A binder for this DUF5615 domain-containing protein faced a mixed chemical problem. The site offered nonpolar leucine, proline and valine side chains on loops, with aspartates and an arginine close by. Covering such a surface means shielding the greasy parts from water while leaving the charges and backbone groups with suitable partners.

The target sequence: MKFFIDECISPTLSQHLNQKGLHDAVHPRDRGRLRDPDHVVFARAIEEDRIIVTENADDFRKLASAVDLHPGLIILPSVARAEAQRLMDLVIAHLLETGGERPQDLLVNSVLAITIDGAIGIDPLP

The starting design, a 63-residue helical minibinder: MSEEELKEAFEEYEEEIKGLSLREQALEARKFLFRLLRLEGGPSIEMVQRIFKKFKKKKGIKF

The predicted pose of the binder on its target:
Amino acid sequence: MKFFIDECISPTLSQHLNQKGLHDAVHPRDRGRLRDPDHVVFARAIEEDRIIVTENADDFRKLASAVDLHPGLIILPSVARAEAQRLMDLVIAHLLETGGERPQDLLVNSVLAITIDGAIGIDPLP
Amino acid sequence: MSEEELKEAFEEYEEEIKGLSLREQALEARKFLFRLLRLEGGPSIEMVQRIFKKFKKKKGIKF
């Protein structure tokens, strides 16, 4: 799966996801694109077919509701690096278990949120 | 994939989903277009955006 890790999240999450070549995660630090406005970030993620991973629910939900097509939005709680990695592993396992042959379909024009306790909700918002 | 090929594939899929509610049709149409976008040699993001915009106008969808 392809991800865009929001700049407020440690780039260690992108490094974790990229292990063994299973996923394709990018972080703005690795591209020299820190401090881009959220709408630029979101437009770039759509062009690259990347699911955005962020702690900033309010701003990114608003952006997601304003576009016709997006690959998905994942909202993590604000937690330590190791916990963010664990929660993201739980999200991916859930998508693989639920989505069968097309796990990415579950997130098209949808918002996934996970709690500190690992509870997952998916809303097809506008 | 040409825009004409995309249009034909989407029209065929549109028939498959027309029994669903408009909200469900919009979501399934989006999923279908992303499946095509992800194919090797698939349509551009701009092509799928144009097709979905036309679909929204045809169905009177505002979401």

Every structure and every effect on binding described here came from computation rather than experiment.

At the start, the binder's second helix set Phe34 against target Leu69, His70, Pro71 and Val108, with binder Arg30, Arg35 and Arg38 making polar contacts around it. The third helix reached target Ile46, Asp68 and Leu69. Each variant was built from, and compared with, the current lead, meaning the best design up to that point.

## Glu11Asp and Leu27Gln

In the Glu11Asp and Leu27Gln variant, the binder's predicted hold on the target was stronger. Leu27, on the second helix, had only grazed target Val108 and Pro124, whereas glutamine hydrogen-bonded to the Val108 backbone. Position 11, on the first helix, had no steady target contact either way. The new bond was the likelier cause, though the edits were not tested separately. Both were carried forward in the current lead.

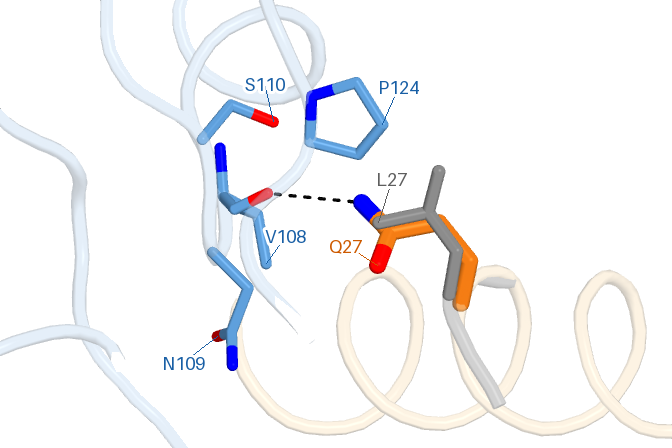
Leu27Gln near target Val108, Asn109, Ser110 and Pro124, with the old side chain in gray, the new one in orange and target residues in blue. In every panel, a dashed line is a polar contact in that particular model; the text follows the consensus of the predictions, so the two can differ.

## Phe34Ala and Lys53Arg

With Phe34Ala and Lys53Arg, the binder was predicted to bind far more loosely. Alanine only brushed target Leu69 and Val108, giving up the ring's packing, and binder Val48 and Phe52 also came away from Leu69. Position 53 stayed at the fringe of target Asp68. Lost nonpolar contact probably explained the drop, and neither edit was kept.

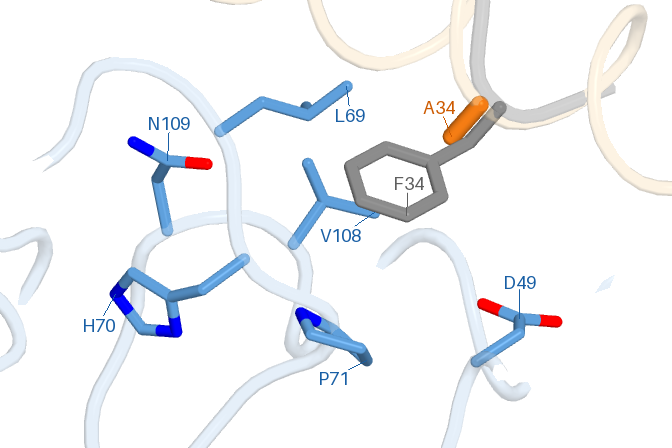
Phe34Ala beside target Asp49, Leu69, His70, Pro71 and Val108.

## Gln27Leu and Phe34Trp

The Gln27Leu and Phe34Trp variant seemed, in the model, to bind far less strongly than the current lead. Tryptophan retained the phenylalanine's partners and added a hydrogen bond to target Asp49. However, Leu27 traded the backbone bond for packing against target Pro124, binder Phe52 left target Leu69, and binder Lys31 left target Asp105. The missing bond, the bulkier ring or both may have been responsible.

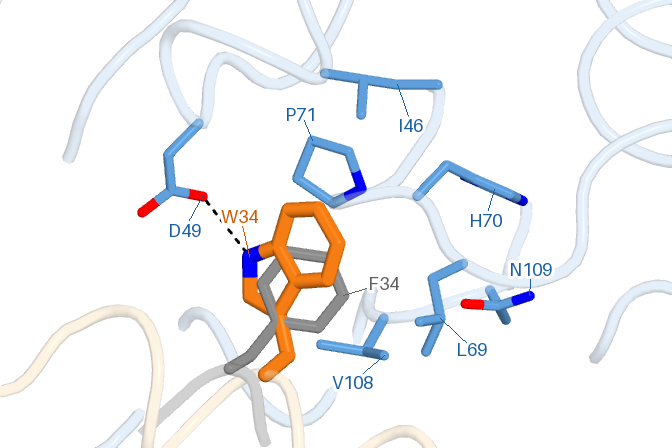
Phe34Trp among target Ile46, Asp49, Leu69, His70, Pro71 and Val108.

## Lys7Gln and Phe55Trp

In the Lys7Gln and Phe55Trp variant, the computed hold was essentially unchanged. Neither position, on the first and third helices respectively, touched the target steadily before or after. Binder Val48 slipped off target Leu69 at no evident cost, and the current lead stayed.

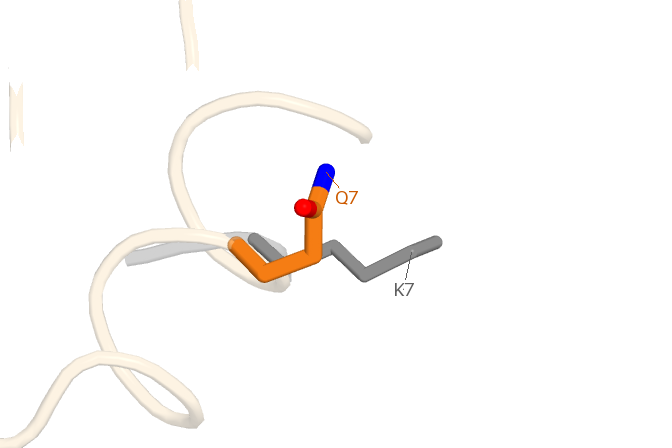
Lys7Gln, with no target residue close enough to draw.

## Leu36Met and Ile45Met

With Leu36Met and Ile45Met, the binder was predicted to bind more tightly. On the third helix, Ile45 had rested against target Ile46; the longer, flexible methionine reached Glu47 as well. Position 36 made no steady target contact, but its second-helix neighbours Phe34 and Leu37 gained packing against target Asp49. Either edit could have helped the helices settle, and both passed into the current lead.

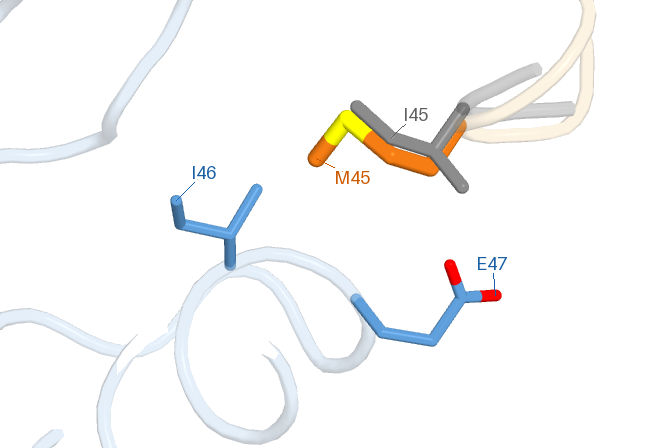
Ile45Met beside target Ile46 and Glu47.

## Phe34His and Phe52Met

The Phe34His and Phe52Met variant appeared in the prediction to bind far less strongly than the current lead. Histidine hydrogen-bonded to target Asp49 and stayed against Pro71 and Val108, but lost Leu69 and His70. Binder Met52 kept target Asp68 while also losing Leu69. New contacts from binder Gln49 to that leucine apparently could not replace the aromatic packing.

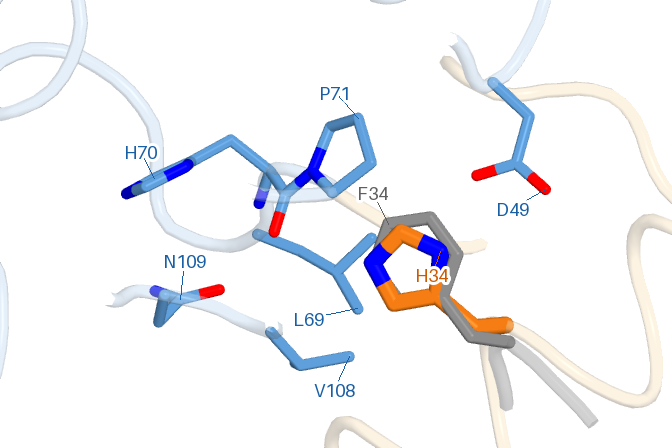
Phe34His with target Asp49, Leu69, His70, Pro71 and Val108.

## Glu46Asp and Lys58Arg

In the Glu46Asp and Lys58Arg variant, the modelled hold stayed about the same. Both third-helix edits preserved charge at positions that had lacked steady target contacts. Binder Asp46 now sat near the similarly negative target Glu47, without a noticeable penalty. Neither edit was adopted.

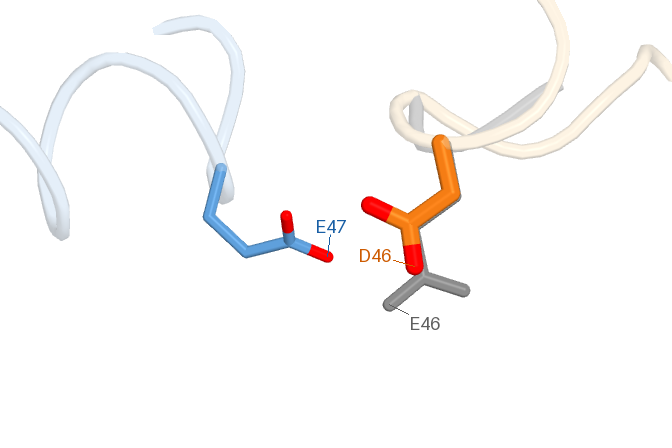
Glu46Asp near target Glu47.

## Lys31Arg and Gln49Lys

With Lys31Arg and Gln49Lys, the binder was expected to bind much like the current lead. Arg31 kept the lysine's packing against target Asp105, added a hydrogen bond to its backbone and reached Val108. Binder Gln49 had skimmed target Ile46 and Leu69, while lysine formed a salt bridge with Glu47. Such polar contacts may only have repaid the cost of displacing water, and the edits were left behind.

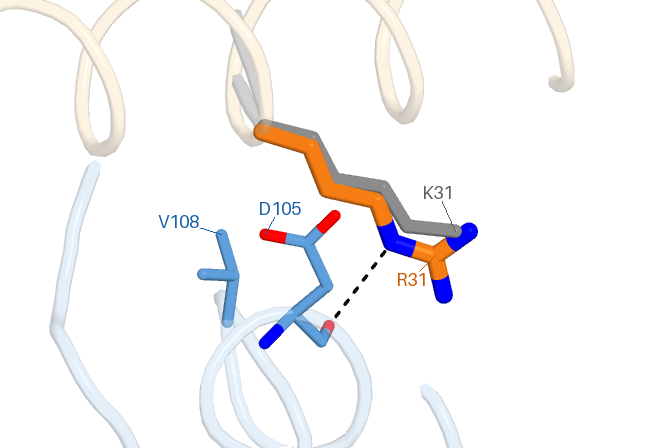
Lys31Arg beside target Asp105 and Val108.

## Phe34Met and Arg35Ala

By the calculation, the Phe34Met and Arg35Ala variant bound less strongly than the current lead. Methionine still covered target Leu69, Pro71 and Val108 but missed Asp49 and His70. Alanine removed a likely repulsion with target Arg102, along with a salt bridge to Asp105. Thinner packing and the lost bridge could each have contributed.

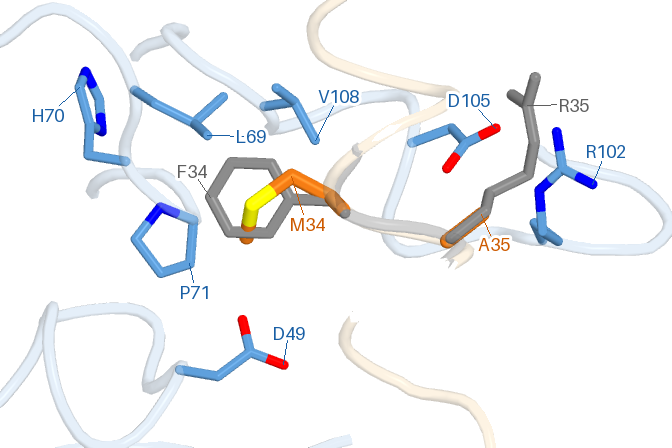
Phe34Met and Arg35Ala with target Leu69, His70, Pro71, Arg102, Asp105 and Val108.

## Arg23Trp and Gln27Val

In the Arg23Trp and Gln27Val variant, the predicted hold was weaker. On the second helix, Arg23 had hardly reached target Pro126, whereas tryptophan lay against both Pro124 and Pro126. Valine, whose side chain cannot hydrogen-bond, lost the link to the target's Val108 backbone. That loss plausibly outweighed the added proline packing.

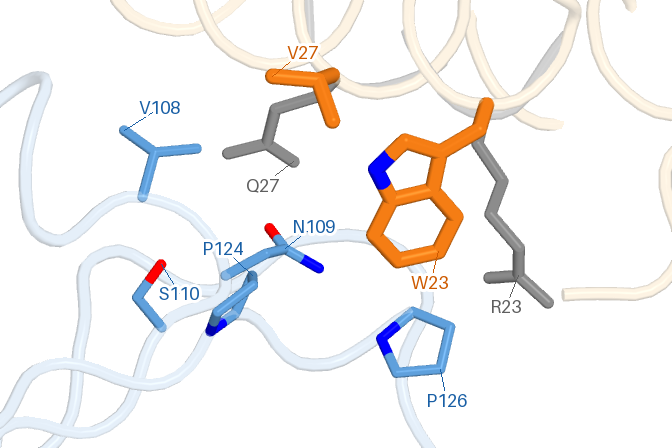
Arg23Trp and Gln27Val near target Val108, Asn109, Ser110, Pro124 and Pro126.

## Arg35Ser and Lys56Gln

With Arg35Ser and Lys56Gln, the binder was computed to bind far more loosely. Serine gave up the salt bridge to target Asp105, and on the third helix glutamine replaced the bridge to target Asp68 with a hydrogen bond. This suggested that positive charge facing these aspartates mattered, although each edit's share was unresolved.

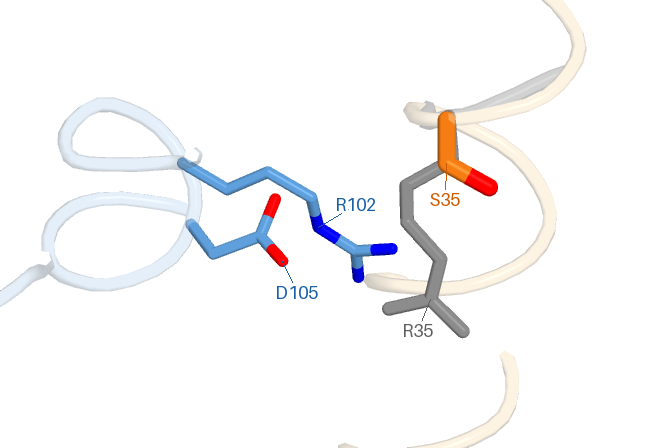
Arg35Ser beside target Arg102 and Asp105.

## Phe34Gln and Arg38Lys

The Phe34Gln and Arg38Lys variant was predicted to bind far less strongly than the current lead. It could not be placed reliably on the target, so its contacts were unknown. Previously, binder Arg38 had bridged to target Asp49 and leaned on Gln104. Shortening it while making position 34 polar may have undermined neighbouring anchors together.

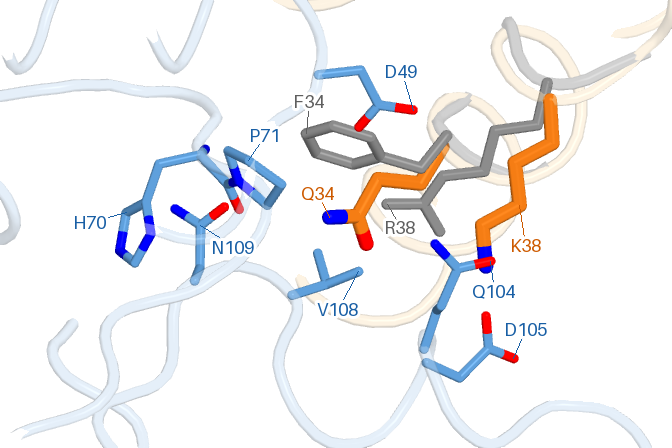
Phe34Gln and Arg38Lys, laid onto the earlier design's pose, near target Asp49, His70, Pro71, Gln104 and Val108.

## Arg30Glu and Phe34Tyr

In the Arg30Glu and Phe34Tyr variant, the modelled hold was far weaker. Arg30 had hydrogen-bonded to the backbone of target Asp68; glutamate bonded to Asn109 instead and brought negative charge to an acidic site. Tyrosine kept the ring's contacts except target Asp49, and binder Gln27 lost its backbone bond. Either the charge reversal or the added hydroxyl could have disturbed the fit.

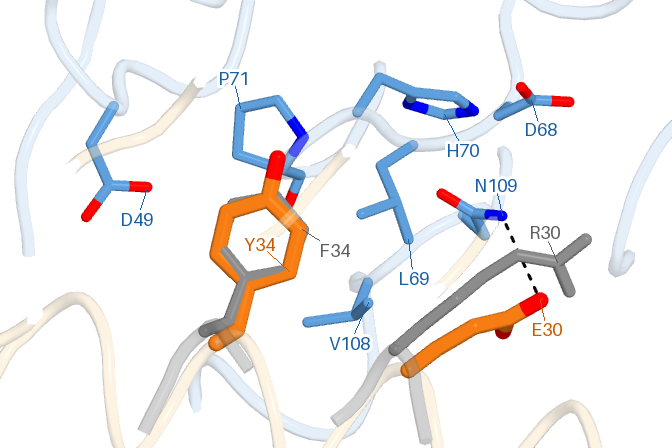
Arg30Glu and Phe34Tyr with target Asp49, Asp68, Leu69, Val108 and Asn109.

## Lys31Arg and Phe52Val

With Lys31Arg and Phe52Val, the binder was expected to bind more loosely. Arg31 again bonded to the backbone of target Asp105, and Val52 still touched target Asp68 and Leu69, so the contacts alone did not explain the result. Since Lys31Arg had appeared in a neutral variant, valine's smaller surface was the more likely cause.

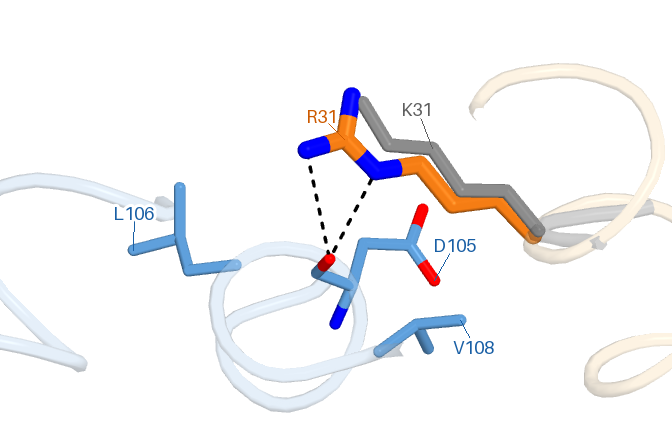
Lys31Arg near target Asp105, Leu106 and Val108.

## Gly19Ser and Lys58Arg

The Gly19Ser and Lys58Arg variant seemed, by prediction, to bind about as strongly as the current lead. Neither the loop position 19 nor the helical position 58 engaged the target steadily in either form, and the edits were not kept.

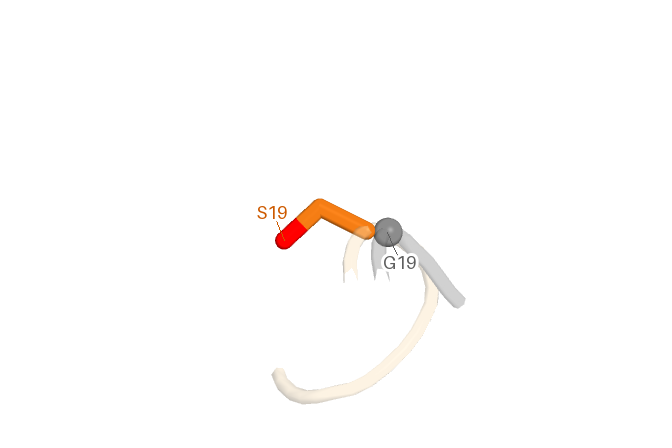
Gly19Ser, with no target residue near enough to show.

## Phe34Trp and Gln49His

In the Phe34Trp and Gln49His variant, the computed hold was weaker. Tryptophan kept the old partners and hydrogen-bonded to the backbone of target His70, while His49 settled against target Leu69. Binder Gln27 and Arg38 gained polar contacts too. Yet binder Leu37, Met45 and Phe52 lost packing against target Asp49, Ile46 and Leu69 respectively, suggesting that the added bulk displaced its neighbours.

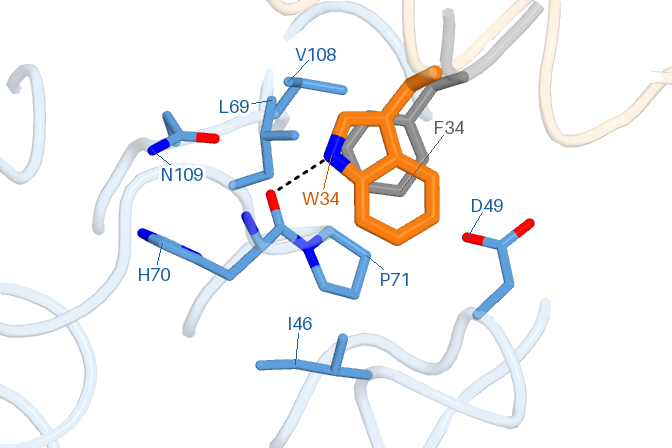
Phe34Trp beside target Ile46, Asp49, Leu69, His70, Pro71 and Val108.

## Arg30His and Phe34Tyr

With Arg30His and Phe34Tyr, the binder was predicted to bind far more loosely. Like glutamate, histidine bonded to target Asn109 in place of the Asp68 backbone. Tyrosine again missed target Asp49, and binder Gln27 again lost its backbone bond. Charge reversal could not explain both variants, which pointed to the missing arginine, the shared tyrosine or both.

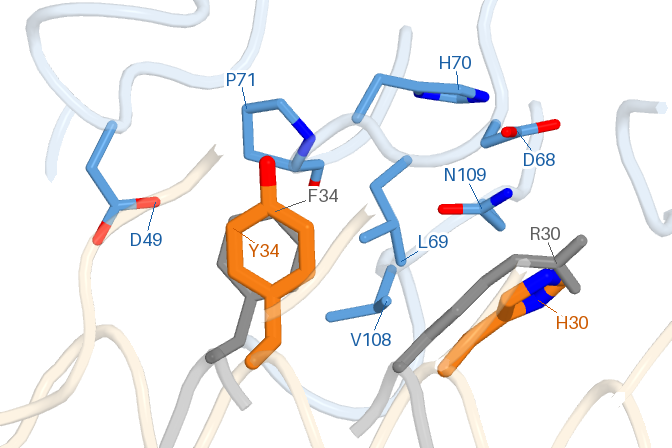
Arg30His and Phe34Tyr with target Asp49, Asp68, Leu69, Val108 and Asn109.

## What the predictions favored

The best design carried Glu11Asp, Leu27Gln, Leu36Met and Ile45Met. It had a confidently modelled interface and was predicted to bind far more strongly than the start.

Its sequence: MSEEELKEAFDEYEEEIKGLSLREQAQEARKFLFRMLRLEGGPSMEMVQRIFKKFKKKKGIKF

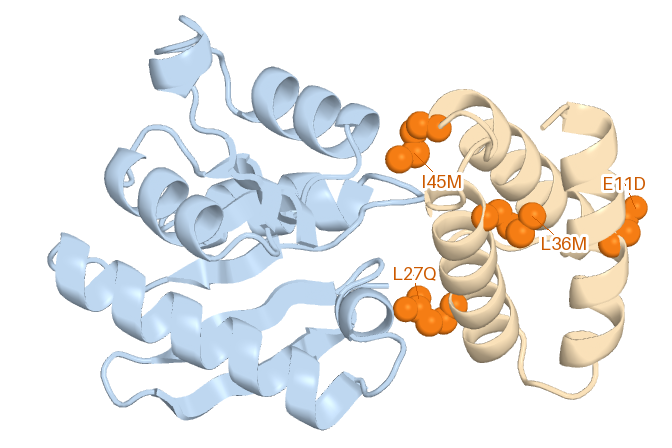
The final complex, with the target in pale blue, the binder in pale orange and side chains that differ from the start as orange spheres.

The predictions favored phenylalanine at binder position 34, against target Leu69, His70, Pro71 and Val108. Every variant with a smaller, larger or more polar replacement fared worse, although each also carried another edit. The preferred packing continued along the binder's third helix, with Phe52 against target Leu69 and Met45 across target Ile46 and Glu47.

Around that patch, the predictions favored binder side chains able to hydrogen-bond to the target backbone, Gln27 to Val108 and Arg30 to Asp68. They also favored positive charge at binder Arg35, Arg38 and Lys56, opposite target Asp105, Asp49 and Asp68 respectively. Variants edited only away from the interface made little difference. The changes to avoid were shrinking the aromatic side chains, removing the salt bridges, and gaining new hydrogen bonds at the expense of existing nonpolar packing.